Q: The target is the Trp operon repressor from Treponema: MNSNEVEKENTDEVIDQTVKELCHILKQAEDEQFIYEFFKCLFTPPELKDFANRWLLVKELDKGTTQREIAKKFGMSLCKITRGSKELAKEGSAFRKILDFQQAHKDK

The starting nanobody, numbered sequentially along its chain, is: QVQLVESGGGLVQAGGSLRLSCAASGFTDDEQNMYWYRQAPGKEREWVAAINEDGDETEYADSVKGRFTISRDNAKNTVYLQMNSLKPEDTAVYYCYVYQGSNYWGQGTQVTVSA

Structure prediction before any mutation:
Amino acid sequence: MNSNEVEKENTDEVIDQTVKELCHILKQAEDEQFIYEFFKCLFTPPELKDFANRWLLVKELDKGTTQREIAKKFGMSLCKITRGSKELAKEGSAFRKILDFQQAHKDK
Amino acid sequence: QVQLVESGGGLVQAGGSLRLSCAASGFTDDEQNMYWYRQAPGKEREWVAAINEDGDETEYADSVKGRFTISRDNAKNTVYLQMNSLKPEDTAVYYCYVYQGSNYWGQGTQVTVSA
Repeated sequence: MNSNEVEKENTDEVIDQTVKELCHILKQAEDEQFIYEFFKCLFTPPELKDFANRWLLVKELDKGTTQREIAKKFGMSLCKITRGSKELAKEGSAFRKILDFQQAHKDK
Repeated sequence: QVQLVESGGGLVQAGGSLRLSCAASGFTDDEQNMYWYRQAPGKEREWVAAINEDGDETEYADSVKGRFTISRDNAKNTVYLQMNSLKPEDTAVYYCYVYQGSNYWGQGTQVTVSA
């Protein structure tokens, strides 16, 4: 930890704990509209678009859509596609786990 | 089946250059973004560079920008990493990587940069 991180009140530990607090709150929410409105408050319109596009990208990759097709259809830059690919490249990827969760709960 | 084979690693003095190659098979290169990663001893594997299917768009980690160049020759199904102005901090095993329904990694090639 460098001196800049010590001088800032939002250390890595505080950031992590704050995100965990939000996860706990959202886990208890049973109202989808409530969660959606919270996201709209937390994120600017460009951030919300980026947020949605990261999930969309992962779903397309899982379907077997080529990265070239994803770039053409959705206008995603190499930078954004690379970000999604980095997460899929990890051992024990949370994106993989979330995709598996969605598959287990999809409509018949 | 996708297979990736890296080559071109070695020992080089700081300030020197190396060119890595990644020969790919089992798909056409023009359908896949390709990536270089590296892993230093005791560290997590980190992304280094990306190149799109056509080779006309590239992206680099800040630590290598201006020193490393990723390129590809789709006729040979090969991706390259030209590494210039090498530093001891660049010492790592370098891997090429592609995602095509699954993660595919090469075996890695060792790059060692001496002071």

A: All structures and outcomes here come from computation, not from laboratory measurement.

Q: What happens with I51Y+Y97T in the binder?

A: I51 in CDR2 only grazes target L78, while Y97 in CDR3 rests against target A89. The variant ranks far lower than the start, which remains the baseline. It cannot be placed reliably on the target, so its contacts are unknown. Threonine may be too short to cover A89, or tyrosine too bulky at 51.

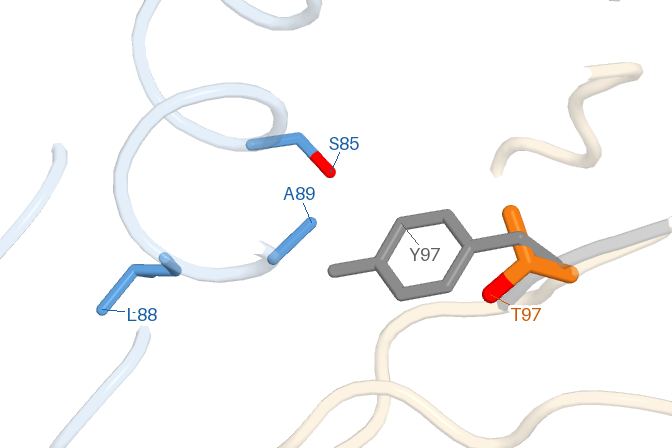
Y97T overlaid on the earlier design's pose near target S85, L88 and A89, with the old side chain gray, the new one orange and target residues blue. Here and below, any dashes link polar atoms that lie close in one sampled model; the description keeps to bonds found in a majority of the models.

Q: How does D30T+Y99W fare?

A: D30 in CDR1 brushes target R68, and Y99 in CDR3 lies against target L61 and L88. The pair is computed to be unfavorable and is dropped. No dependable binding geometry emerges; tryptophan may be too large for the space by those leucines, though D30T could also contribute.

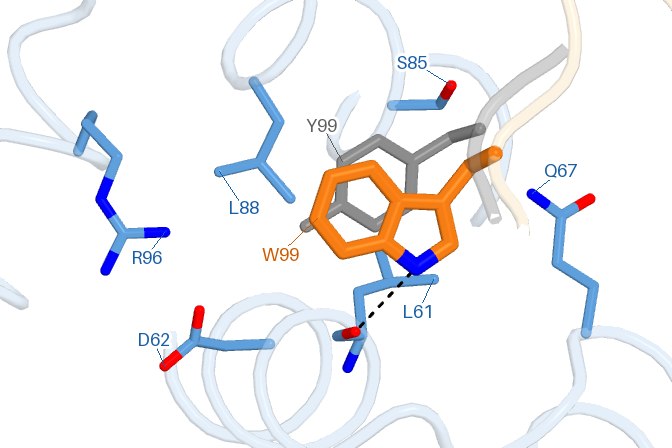
Y99W beside target L61, S85 and L88.

Q: And E53D+Y99Q?

A: E53 in CDR2 leans on target R68 and hydrogen-bonds to its backbone, while Y99 covers the two leucines. The ranking is essentially unchanged, so the baseline stays. Q99 keeps L61 but loses L88. Binder D53, D29 and E31 form salt bridges with R68 as D54 gives one up, so gains and losses may cancel.

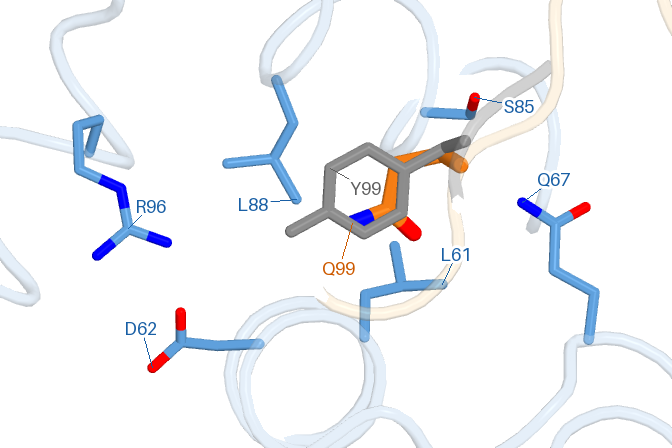
Y99Q with target L61, Q67 and L88.

Q: What about Y99L+Q100L?

A: Y99 again starts on target L61 and L88, and its neighbor Q100 has no lasting contact. This variant ranks higher and becomes the baseline. L99 touches both leucines and target S85, and its backbone hydrogen-bonds to target Q67. L100 only skims target L61 and G64, while binder G101 and N103 gain hydrogen bonds to target R96. Leucine plausibly fits this nonpolar patch better than a large ring, letting CDR3 settle, but neither mutation can be credited alone.

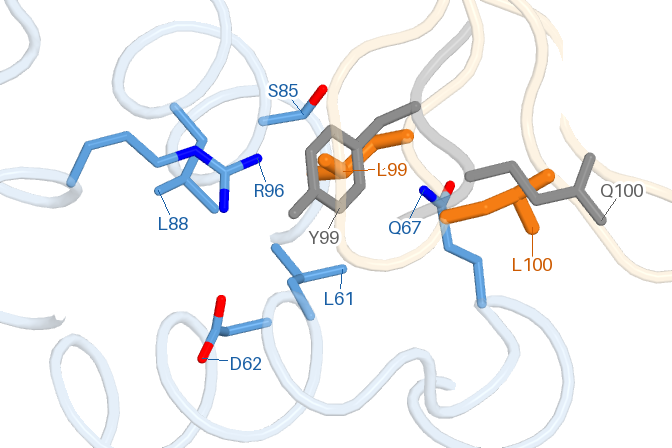
Y99L+Q100L near target L61, Q67, S85, L88 and R96.

Q: What does Q32H+G101Y do on that baseline?

A: Q32 in CDR1 contacts target T66 and hydrogen-bonds to the backbone of Q67. G101 in CDR3 uses its own backbone to bond with target L61 and R96. The result ranks lower and is set aside. H32 keeps T66 but loses the hydrogen bond, and Y101 makes only glancing contacts. The lost bonds probably outweigh a new salt bridge from binder E31 to target R68.

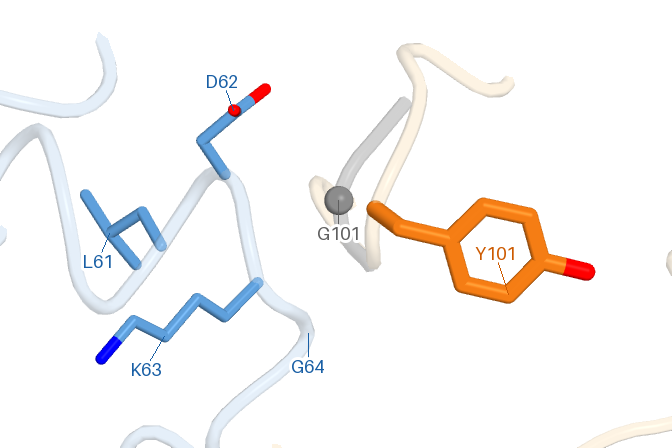
G101Y next to target L61, D62 and G64.

Q: How about N33Y+Y35R, both in CDR1?

A: N33 hydrogen-bonds to target Q67 and sits against Q67 and L78; Y35 lies on T82 and S85 of a target helix. The combination is computed to be strongly unfavorable, leaving the baseline in place. No trustworthy complex is predicted. A ring at 33 might crowd Q67, and arginine at 35 might bury a charge without a partner.

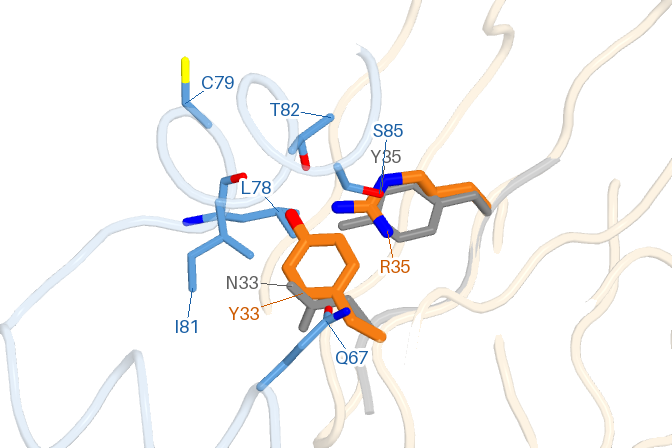
N33Y+Y35R overlaid on the earlier design's pose, with target Q67, L78, T82 and S85.

Q: Where does D30M+G101E land?

A: The backbone of D30 hydrogen-bonds to target R68, and that of G101 to target L61 and R96. It ranks much lower, so neither mutation is kept. M30 has no stable contact, E101 just reaches target D62, and binder N103 loses its bond to R96. Both replacements of G101 erase its backbone bonds, suggesting that the loop needs glycine's small size or flexibility. Glutamate may also be repelled by D62.

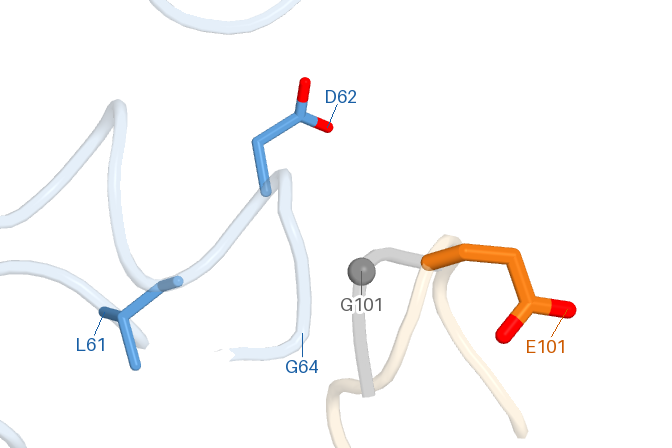
G101E alongside target L61, D62 and G64.

Q: What comes of Q32D+E53S?

A: Q32 touches target T66 and bonds to the Q67 backbone, while E53 now forms a salt bridge with target R68. The pair is computed to be favorable and joins the baseline. D32 contacts T66 and Q67 and hydrogen-bonds to the backbones of both Q67 and R68. S53 stays against R68 without the salt bridge. A short carboxylate is well suited to accepting bonds from backbone NH groups, which may explain the gain, although the smaller residue at 53 could share in it.

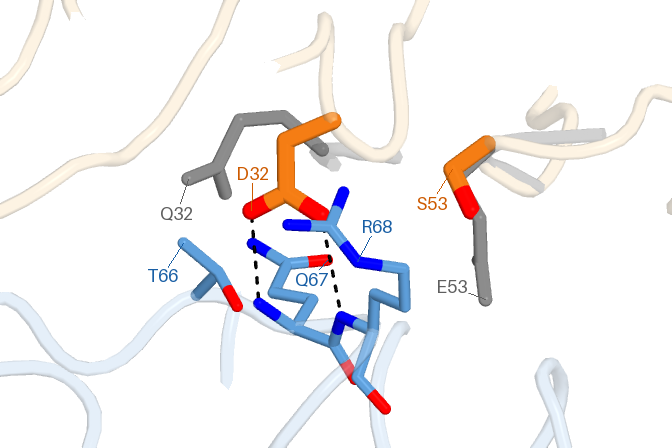
Q32D+E53S with target T66, Q67 and R68.

Q: And Y35S+E57F?

A: Y35 here hydrogen-bonds to target Q67 and spans Q67, T82 and S85. E57 in CDR2 rests on target L78. The variant ranks far lower and is discarded. Its position on the target is too uncertain to assign contacts, so the cause could be the ring removed at 35, the ring added at 57, or both.

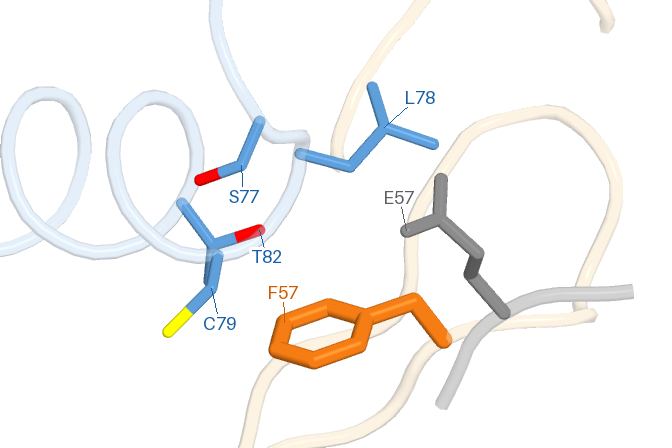
E57F near target S77, L78 and C79.

Q: What if the pairing is Y35S+A50V?

A: Y35 starts with those same contacts, and A50 in CDR2 touches target L78. This one ranks about level with the baseline, which is retained. S35 makes no persistent contact, while V50 reaches target T82 as well as L78. Binder E57 and E59 come away from target L78 and C79. Valine may make up for the missing ring. Since serine is tolerated at 35 here, E57F looks the likelier problem in the previous variant.

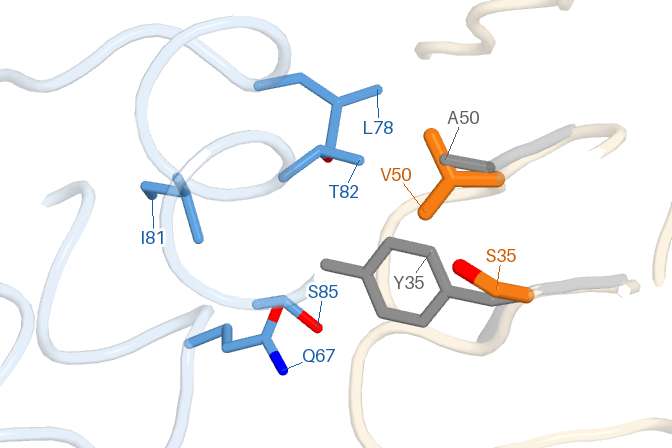
Y35S+A50V facing target Q67, L78, T82 and S85.

Q: How does Y35F+E59G compare?

A: Y35 has its hydrogen bond to target Q67 and its ring contacts, and E59 in CDR2 lies against target C79. The change is computed to be unfavorable and is not adopted. F35 preserves the contacts with Q67, T82 and S85 but lacks the hydroxyl for the bond; G59 leaves C79 and hardly meets target L78. Y35S+A50V loses that bond and the C79 contact without penalty, so contacts alone do not explain this. Glycine may loosen the strand around 59.

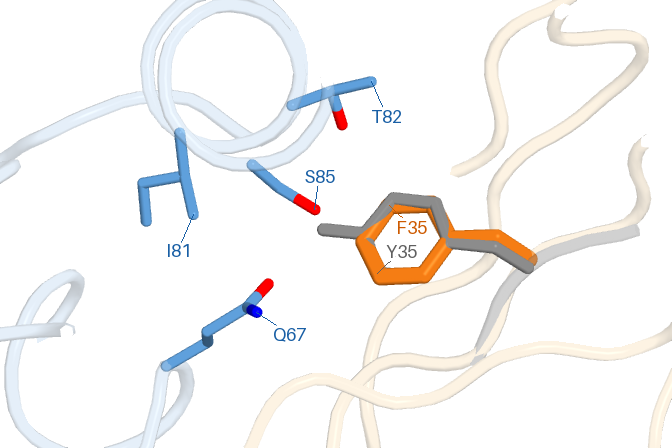
Y35F among target Q67, I81, T82 and S85.

Q: What is the effect of E31Y+Y35E?

A: E31 in CDR1 has no consistent partner in this baseline, whereas Y35 covers target Q67, T82 and S85. The variant ranks much lower, and the baseline holds. There is no reliable model of the complex. Alongside Y35R, this suggests that either charge suits position 35 poorly, though each comes with a second mutation.

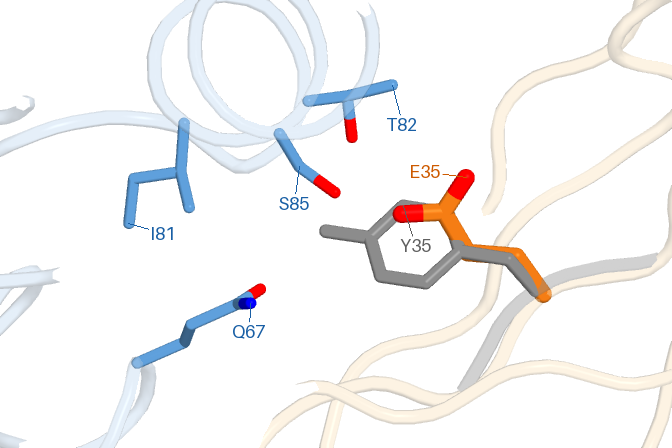
Y35E overlaid on the earlier design's pose, near target Q67, T82 and S85.

Q: What about D32N+E57W?

A: D32 sits on target T66 and Q67 and bonds to the backbones of Q67 and R68; E57 contacts target L78. Together the mutations are computed to be strongly unfavorable, and both are left behind. Again the binder finds no convincing placement. Losing the charge at 32 may matter, but the echo of E57F hints that large aromatics fit badly at 57.

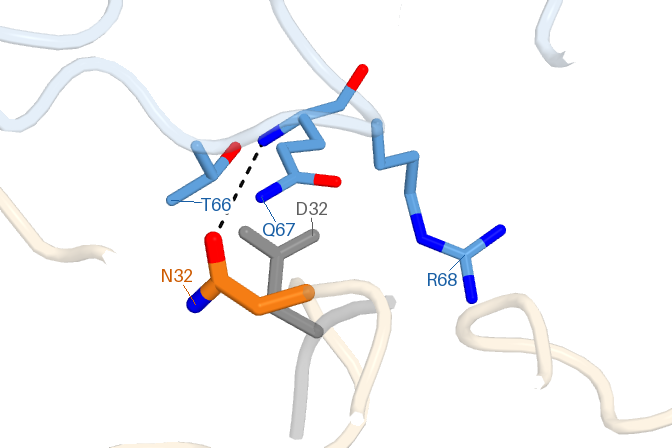
D32N beside target T66, Q67 and R68.

Q: How does D29F+N33A turn out?

A: D29 in CDR1 makes no regular contact, and N33 touches and hydrogen-bonds to target Q67. The variant ranks higher and is carried forward as the baseline. F29 still has no regular partner, and A33 touches Q67 without the bond. Binder D30 and E31 gain backbone hydrogen bonds to target R68 and T66, respectively, while D32 loses its bond to R68 and Y35 its bond to Q67. Alanine may let CDR1 reseat along the target loop, but the contacts are a mixed trade and show no direct role for F29.

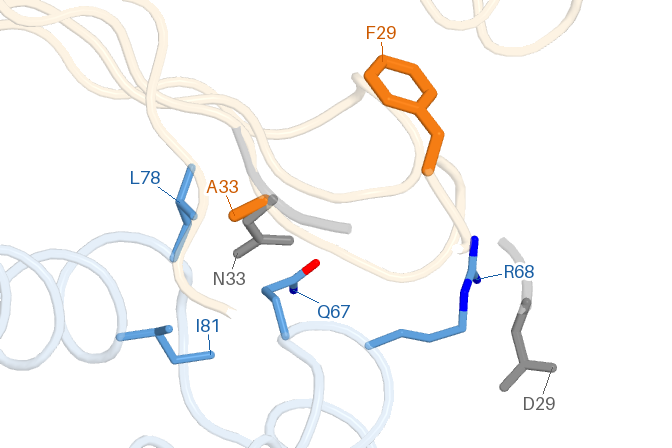
D29F+N33A with target Q67, R68 and L78.

Q: And I51M+N52W, in CDR2?

A: I51 lightly brushes target L78, and N52 rests against it. This ranks far lower, so the baseline stands. M51 behaves much like isoleucine, while W52 spreads over target Q67, R68, A71, L78 and I81. Binder Y35 regains its bond to Q67, but A33 leaves Q67, and E31 loses its bond to target T66 and its salt bridge with R68. Tryptophan seems to win its contacts by displacing CDR1.

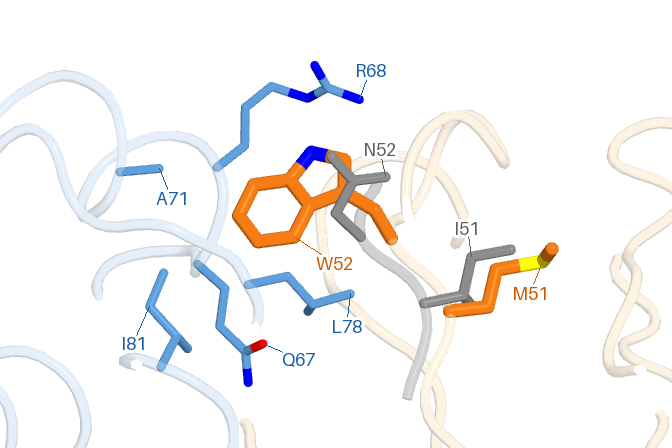
I51M+N52W near target Q67, R68, A71, L78 and I81.

Q: What happens with D32K+L99Y?

A: D32 contacts target T66 and bonds to the Q67 backbone; L99 nestles against target L61, S85 and L88. The pair is computed to be highly unfavorable and is not kept. K32 bonds instead to the backbone of target G64, and binder E31 trades its links to T66 and R68 for a backbone bond with Q67. Y99 keeps the leucines and bonds to target D62 and R96, but loses S85. A positive charge near R68 may disturb CDR1, and restoring tyrosine may undo a closer fit at 99.

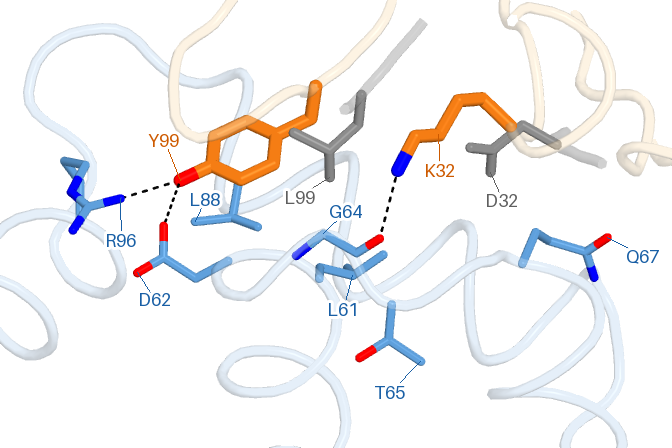
D32K+L99Y with target L61, D62, G64, Q67, L88 and R96.

Q: Which design is best overall?

A: The one carrying D29F+Q32D+N33A+E53S+Y99L+Q100L. It ranks far higher than the start, and its interface is predicted with moderate confidence. Its sequence is: QVQLVESGGGLVQAGGSLRLSCAASGFTFDEDAMYWYRQAPGKEREWVAAINSDGDETEYADSVKGRFTISRDNAKNTVYLQMNSLKPEDTAVYYCYVLLGSNYWGQGTQVTVSA

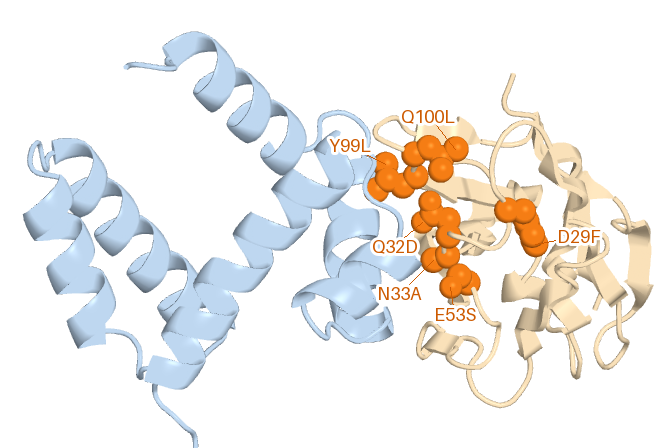
The whole final complex, with the target pale blue, the binder pale orange and side chains that differ from the start as orange spheres.

Q: So what does this target want from a binder?

A: Along target T66 to R68, the predictions favor backbone hydrogen bonds and acidic partners. Binder D30, E31 and D32 follow this stretch, E31 and D54 pair with R68, and small residues fit at 33 and 53.

Elsewhere they favor well-sized packing. Binder L99 covers target L61, S85 and L88; Y35 and framework W47 lie over target T82; Y97 and W105 cover target A89; and A50, N52, E57 and E59 surround target L78. Binder G101 and N103 supply hydrogen bonds to target R96.

Because the mutations come in pairs, preferences at single positions remain inferences. With that caution, the predictions favor keeping glycine at 101 and avoiding large aromatics at 33, 52, 57 and 99, a charge at 35, and lysine at 32. Extra contacts from a bulky side chain appear not to repay disturbing the hydrogen bonds of CDR1 or CDR3.